The target is a DUF4232 domain-containing protein from Actinomycetes.

Target sequence: MLRSTLRGTTATTAAMAATVATVTALGGAATASAAPQTPTCHVSGLRASLSDKGGHQNGMSHEGTVLALTNTSGRTCALRGYPGLQLEDTRHKAVDTITSWGSTYFVPDPGKRTLVLKPGGSAEAALAWAHADAPRMVQAGYLRVTPPASRDHLTIPFEKTVTNGQLSVTALAYGIDVS

Starting minibinder sequence: MKLTKEELRKKLKQFKKAPEELVEEMIEIYFSEDPFKLFEEKKEEIMEKYKDKVNEKFMKAFFEDFYRLLKKYLGQ

This is the structural model for those sequences.
Amino acid sequence: MLRSTLRGTTATTAAMAATVATVTALGGAATASAAPQTPTCHVSGLRASLSDKGGHQNGMSHEGTVLALTNTSGRTCALRGYPGLQLEDTRHKAVDTITSWGSTYFVPDPGKRTLVLKPGGSAEAALAWAHADAPRMVQAGYLRVTPPASRDHLTIPFEKTVTNGQLSVTALAYGIDVS
Amino acid sequence: MKLTKEELRKKLKQFKKAPEELVEEMIEIYFSEDPFKLFEEKKEEIMEKYKDKVNEKFMKAFFEDFYRLLKKYLGQ
Repeated sequence: MLRSTLRGTTATTAAMAATVATVTALGGAATASAAPQTPTCHVSGLRASLSDKGGHQNGMSHEGTVLALTNTSGRTCALRGYPGLQLEDTRHKAVDTITSWGSTYFVPDPGKRTLVLKPGGSAEAALAWAHADAPRMVQAGYLRVTPPASRDHLTIPFEKTVTNGQLSVTALAYGIDVS
Repeated sequence: MKLTKEELRKKLKQFKKAPEELVEEMIEIYFSEDPFKLFEEKKEEIMEKYKDKVNEKFMKAFFEDFYRLLKKYLGQ
């Protein structure tokens, strides 16, 4: 008889009190926001360009270049990861594009890391493709470049023949070593 | 018309990162008695030998282009 009354009133109350104290002490520290994050670079504050910096990247039927995203926003912003890529024909029509992330034929993948770009700073990725004959050849006129974590893109001239619409691209880094 | 050794070397060296030893091995295969057979027999060994000096994607692209050279200049 005494056991039933004590179960209903005392055991549950003591357990709840201890749980509340523990949660309060941990909740504040665990829920604190991280230090202010550098904002992600918006597509409107970036310019895309291609460059054969460090020399011509060439194989017999393979070619490569360096894609740069330059911060034109006037304020510091961050980028991390792989750019999204989409080929367009000479009439700006999107064509089916296959993108392989990682090392290209010419450049080892530097791997993902957060880049902090001051005004005028650049993030770079190596870009490579084949131009040998295959059942599906893309006569590109333009390249759409979507910065990481963006829903919008930049469009730049890209007058290349691309075997199977396949592009290889590295992660963005502060610089690409093409040597 | 067959390539000379110097013409072939120039083509293979378009891959600027190709090790010189690798280039010379491919030349030896090209001028062998049966280059298609020898290439198929050796390509896994050569892949293992050089993939850590460059990268696997490099080796695949290099082999694809070498095979195209074999077909173009020595095929049929």

All the structures and binding outcomes described here are predicted by computation, and none has been measured.

## Mutant 1: Q14E

Q: Binder Gln14, in helix 1, hydrogen-bonds to target Asn58 and rests against Gly59 and Met60. What does Q14E do to the starting design?

A: Predicted affinity is far lower, and the edit is dropped. Glutamate has a similar size but adds a negative charge and lacks the amide's hydrogen-bond donor. No reliable bound structure emerges, so the cause remains open.

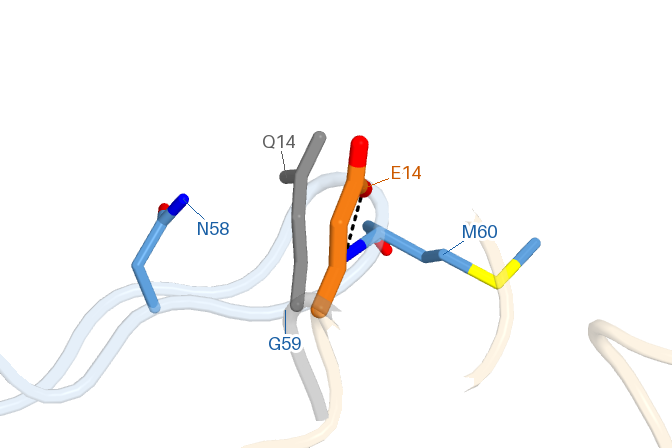
Q14E is shown with the old side chain in gray, the new one in orange, and target Asn58, Gly59 and Met60 in blue. The close-ups each come from a single predicted structure, whose polar contacts are dashed; some don't hold up in repeat predictions, and the text doesn't count them.

## Mutant 2: L69F

Q: In helix 4, binder Leu69 lies against target Met60. How does the aromatic replacement L69F fare?

A: The mutant is a poorer predicted binder than the starting design, which is retained. Its placement on the target is uncertain, but a bulky, rigid ring may fit the methionine less well than leucine does.

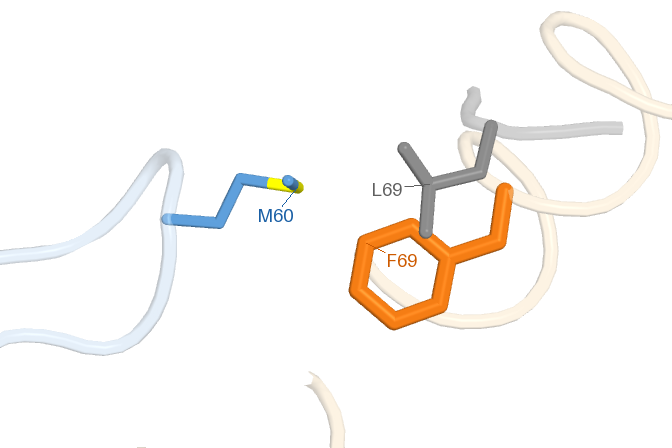
L69F is shown beside target Met60.

## Mutant 3: K16L

Q: Lys16, in a binder loop, only grazes target Gly55, His56 and Asn58. What follows from K16L?

A: The edit is predicted to be highly damaging, so the starting design stays. The mutant has no dependable docking, and lysine's faint contacts do not explain so large a loss.

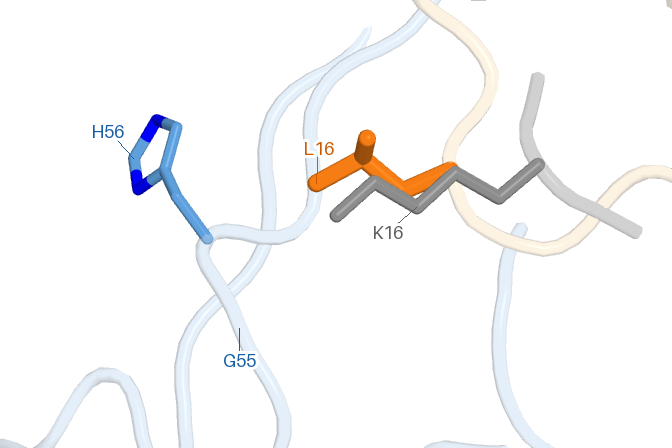
K16L appears with target Gly55 and His56.

## Mutant 4: N55H/K57Q

Q: Binder loop residue Asn55 brushes target Ser103, Thr104, Tyr105 and Pro108. Binder Lys57, in helix 4, hydrogen-bonds to the Ser103 backbone and leans on Tyr105. What is the effect of N55H/K57Q?

A: The modelled interface improves, making this the best design so far. His55 hydrogen-bonds to the backbone of target Thr104 and lies against Phe106, Val107 and Pro108, while Gln57 touches Ser103. Binder Glu64 also gains a hydrogen bond to target His62. Histidine's polar ring plausibly suits a loop offering both backbone groups and nonpolar surface, but neither edit can be credited alone.

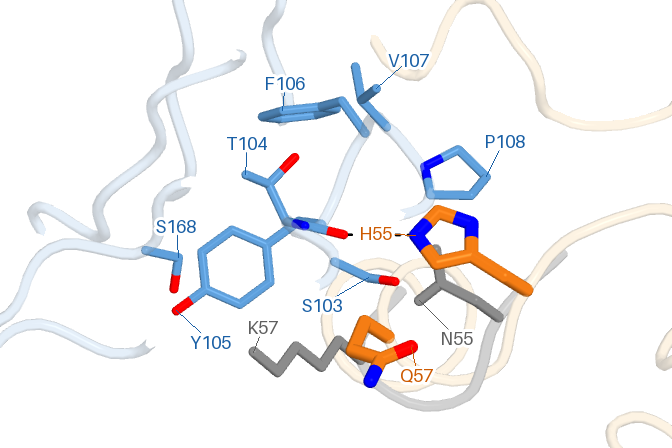
N55H/K57Q is shown with target Ser103 through Pro108 and Ser168.

## Mutant 5: Q57S

Q: The binder's new Gln57 sits against target Ser103. What happens when Q57S shortens it?

A: Predicted affinity is much lower than for the best design so far, and Gln57 stays. The binding arrangement is unresolved, though serine may be too short to maintain the contact.

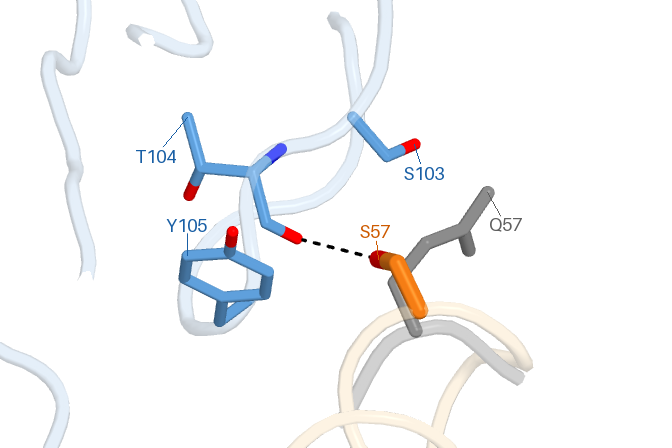
Q57S is drawn near target Ser103, Thr104 and Tyr105.

## Mutant 6: K16A/D65N

Q: Binder Lys16 now has no consistent target contact. Binder Asp65, in helix 4, nestles against target Met60 and Ser61, hydrogen-bonding to their backbone and to the Ser61 and His62 side chains. How does K16A/D65N compare?

A: The modelled interface deteriorates sharply, and neither edit is kept. No trustworthy complex emerges. Neutral asparagine could disrupt the hydrogen bonds around aspartate's carboxylate, but losing Lys16 may matter too, as K16L suggests.

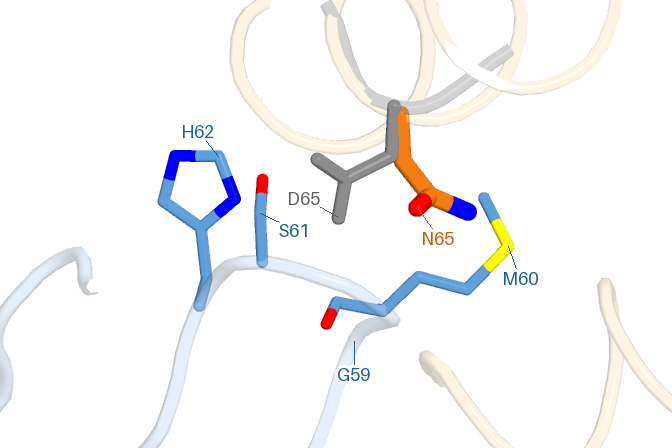
D65N, laid onto the earlier design's pose, is shown with target Gly59, Met60, Ser61 and His62.

## Mutant 7: E64K

Q: Glu64, in binder helix 4, hydrogen-bonds to target His62. What comes of reversing its charge with E64K?

A: The edit is predicted to diminish binding greatly and is discarded. The mutant cannot be placed with confidence. Charged lysine cannot accept a hydrogen bond, so it probably fails to replace glutamate as the histidine's partner.

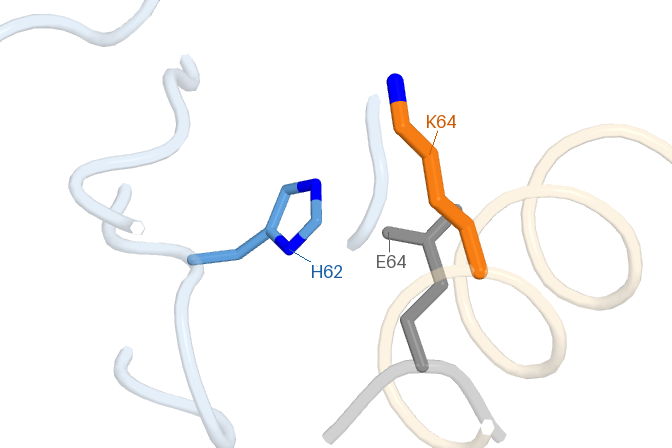
E64K is shown next to target His62.

## Mutant 8: L69S

Q: Binder Leu69 makes a nonpolar contact with target Met60. How does the small, polar replacement L69S perform?

A: This is a far poorer predicted binder, so Leu69 remains. Its bound position is unclear, but serine likely offers too little hydrophobic surface to the methionine. Together with L69F, this suggests a need for a particular size and shape.

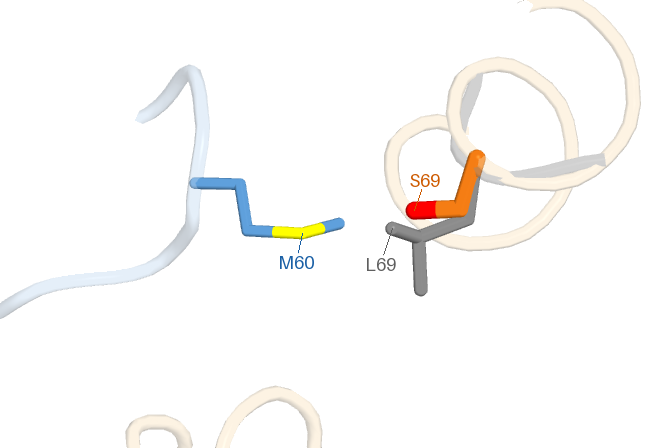
L69S, overlaid on the earlier design's pose, appears with target Met60.

## Mutant 9: Q57N

Q: Binder Gln57 touches target Ser103, and Q57N keeps its amide on a side chain one carbon shorter. What is the result?

A: The edit is predicted to be severely damaging and is set aside. No clear binding mode appears. Since serine and asparagine are both polar and shorter than glutamine, reach may be what they lack.

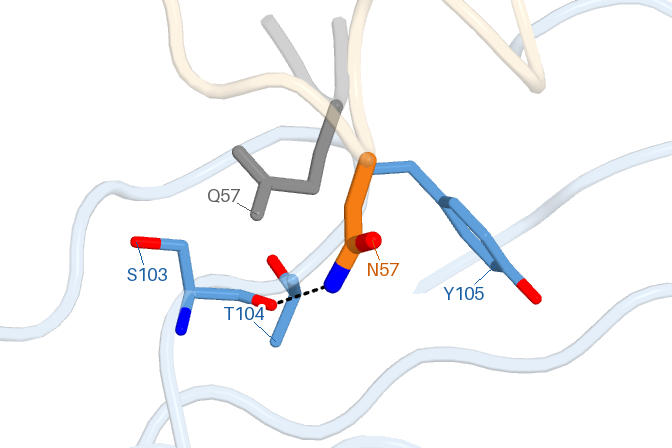
Q57N is pictured with target Ser103, Thr104 and Tyr105.

## Mutant 10: Q14E

Q: With N55H/K57Q in place, binder Gln14 hydrogen-bonds to target Asn58 and touches Met60. What does Q14E do here?

A: Predicted affinity is higher, and Q14E joins the best design so far. Glu14 gives up the bond to target Asn58, settles against Gly59 and hydrogen-bonds to the Met60 backbone, whose NH could suit a carboxylate. The same edit fares badly in the starting design, so its value appears to depend on the residues elsewhere in the interface.

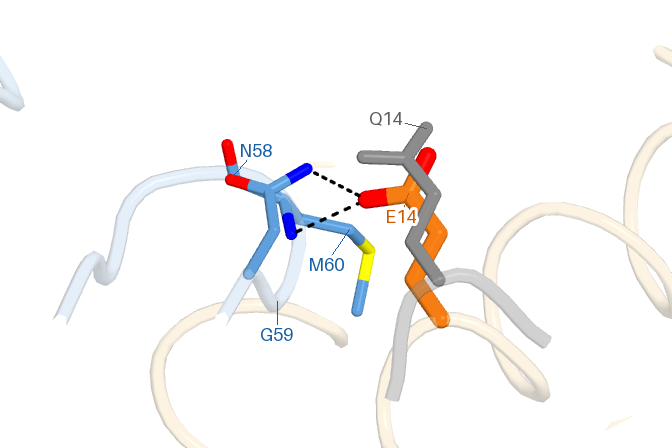
Q14E is shown alongside target Asn58, Gly59 and Met60.

## Mutant 11: E14I/H55F

Q: Binder Glu14 meets target Gly59 and bonds to the Met60 backbone. Binder His55 bonds to the backbone of target Thr104 and contacts Phe106, Val107 and Pro108. What happens with E14I/H55F?

A: The modelled interface deteriorates badly, and both edits are dropped. The mutant lacks a reliable docking. Neither new side chain can make the former hydrogen bonds, a plausible cause, though their separate effects are unknown here.

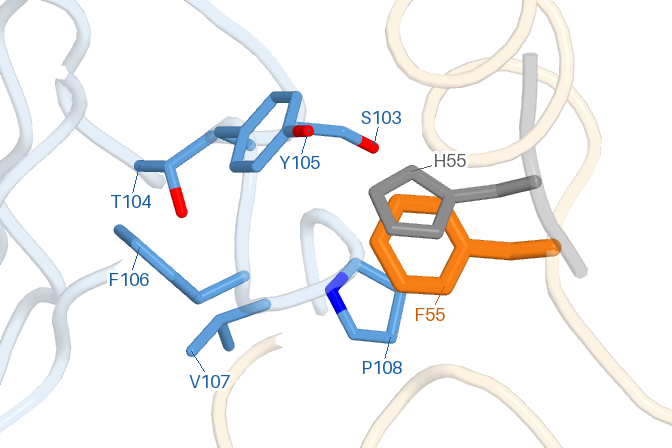
H55F is drawn with target Ser103 through Pro108.

## Mutant 12: E64F

Q: Binder Glu64 is a hydrogen-bond partner of target His62. How does an aromatic ring fare in its place, in E64F?

A: Predicted affinity is far lower, and Glu64 stays. A phenyl ring can stack with histidine in principle, but no convincing complex emerges. Losing the carboxylate is a likely cost, as with E64K.

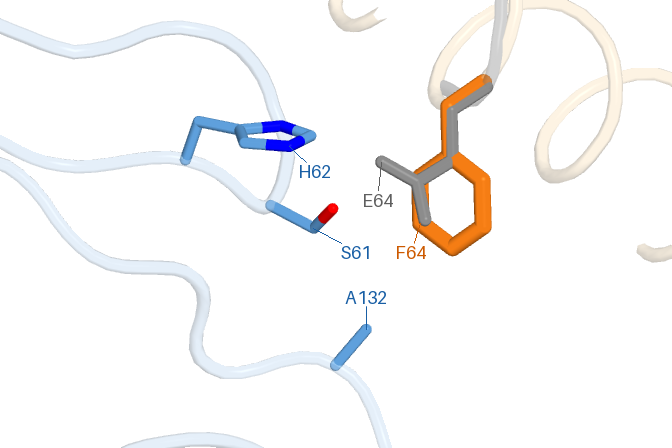
E64F, placed on the earlier design's pose, is shown with target Ser61, His62 and Ala132.

## Mutant 13: F58Y

Q: Phe58, in binder helix 4, now only skims target Tyr105. What does adding a hydroxyl through F58Y do?

A: It is predicted to diminish binding steeply, so Phe58 is retained. The mutant's position on the target is undetermined, and the slight original contact does not account for the result.

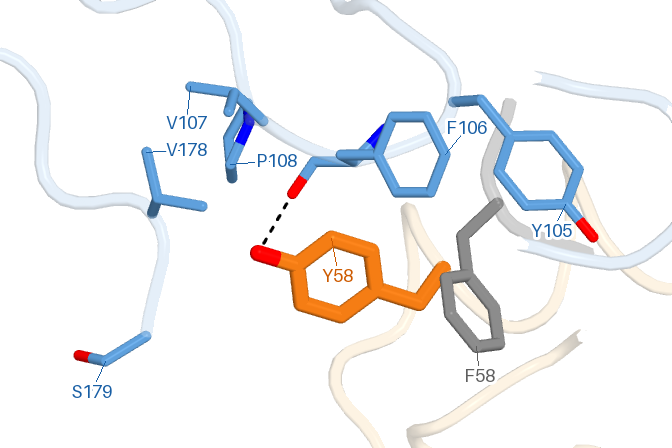
F58Y appears with target Tyr105 through Pro108, Val178 and Ser179.

## Mutant 14: E64L

Q: E64L puts a branched, nonpolar side chain where binder Glu64 bonds to target His62. How does it compare?

A: The mutant is a much poorer predicted binder and is not carried forward. Its bound structure is uncertain. Lysine, phenylalanine and leucine all lack a side-chain acceptor for His62, which may explain their shared outcome.

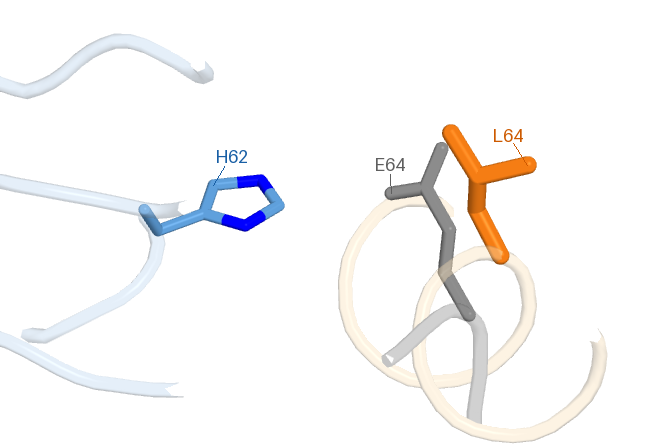
E64L is drawn beside target His62.

## Mutant 15: F15Y

Q: Binder loop residue Phe15 rests against target Gly59, Met60 and Phe106. What does adding a hydroxyl through F15Y do?

A: The edit is predicted to boost binding and enters the best design so far. Tyr15 preserves those contacts and adds a hydrogen bond to target His62. The gain probably comes from reaching a polar partner without sacrificing the ring's fit.

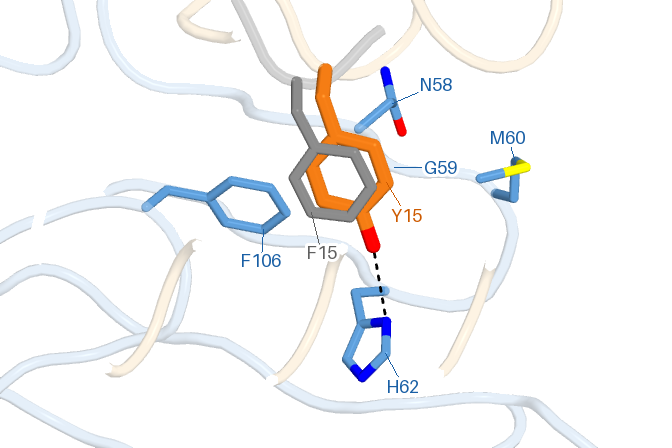
F15Y is shown with target Asn58, Gly59, Met60, His62 and Phe106.

## Mutant 16: K11Y/Y15T

Q: Binder Lys11, in helix 1, scarcely reaches target Met60, while binder Tyr15 contacts Gly59, Met60 and Phe106 and bonds to His62. What follows from K11Y/Y15T?

A: The pair is predicted to be very damaging and is discarded. No credible bound arrangement results. Threonine probably can neither fill the ring's space nor reach His62, although K11Y may share the blame.

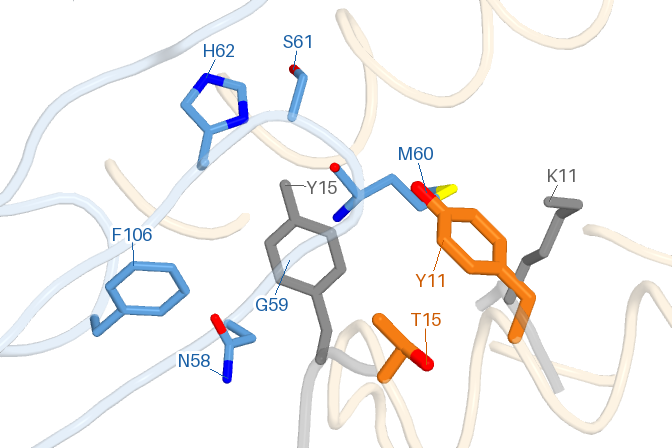
K11Y/Y15T, laid onto the earlier design's pose, appears with target Asn58 through His62 and Phe106.

## Mutant 17: H55Y

Q: Binder His55 bonds to the backbone of target Thr104 and lies along Phe106, Val107 and Pro108. How does the larger ring of H55Y fare?

A: Predicted affinity is lower, and His55 stays. Tyr55 touches target Ser103, Tyr105, Val107 and Pro108 and hydrogen-bonds to the backbone from Thr104 through Val107. Binder Glu14 also recovers a bond to the target Met60 backbone, absent in the best design so far. These contacts do not explain the decline, a reminder that additional hydrogen bonds need not raise predicted affinity.

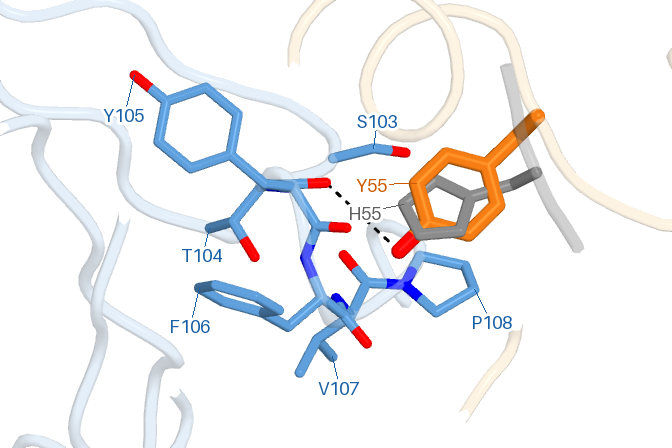
H55Y is pictured with target Ser103 through Pro108.

## Mutant 18: E14I

Q: Binder Glu14 now lies against target Gly59 and Met60. What does E14I do by itself?

A: The modelled interface deteriorates greatly, and Glu14 is kept. Ile14 touches target Asn58 and Gly59 but loses Met60. Neighbouring binder Tyr15 exchanges its hydrogen bond to target His62 for one to the Met60 backbone. The branched, nonpolar side chain may shift this part of the binder and so disturb its neighbour.

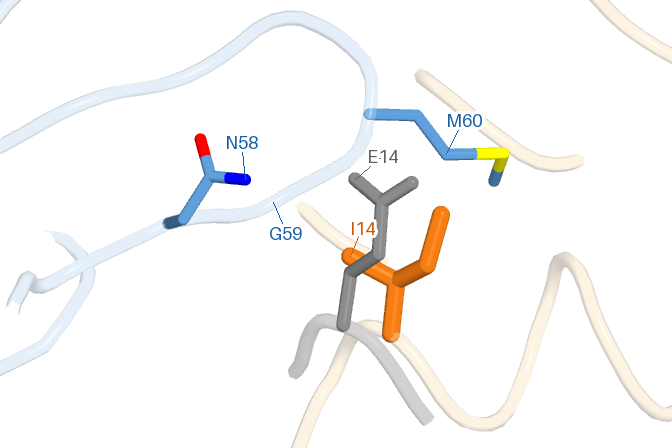
E14I is shown with target Asn58, Gly59 and Met60.

## The final design

The best design overall is mutant 15, which carries Q14E/F15Y/N55H/K57Q. It is a far better predicted binder than the starting design, and its interface is modelled with confidence.

Final sequence: MKLTKEELRKKLKEYKKAPEELVEEMIEIYFSEDPFKLFEEKKEEIMEKYKDKVHEQFMKAFFEDFYRLLKKYLGQ

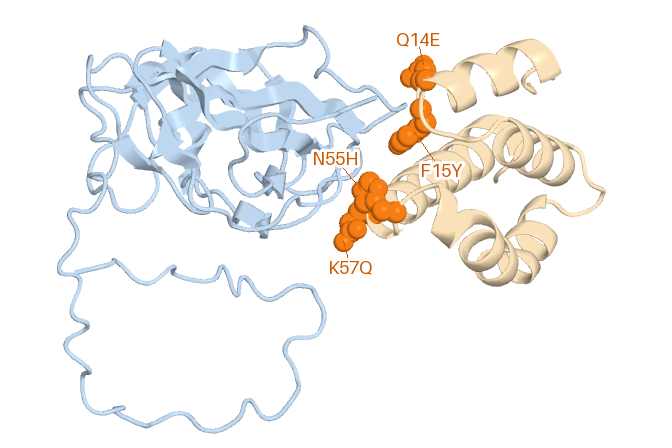
The whole final complex shows the target in pale blue, the binder in pale orange, and the side chains that differ from the start as orange spheres.

## What this target wants from a binder

The predictions favor a binder that surrounds target Gly59 through His62 with hydrogen-bond partners and well-fitted nonpolar surface. Target His62 bonds to binder Tyr15, Glu64 and Asp65, which points to a hydroxyl-bearing ring at 15 and acidic side chains at 64 and 65, although Asp65 is never edited alone. Target Met60 appears best served by a medium aliphatic residue, leucine, at binder position 69. Glutamate is favored at 14 once N55H/K57Q is present.

Along the target loop from Ser103 to Pro108, the favored binder pair is histidine at 55, combining a backbone hydrogen bond with ring contacts, and the long, polar glutamine at 57. Binder Lys17, Ala61 and Arg68 also contact the target, but their preferences are untested.

In the binder, the predictions argue against shortening residue 57, putting a positive or nonpolar side chain at 64, using phenylalanine or serine at 69, and placing isoleucine at 14 or tyrosine at 55. They also favor keeping Lys16 and Phe58, where edits are predicted to be costly despite little direct contact with the target.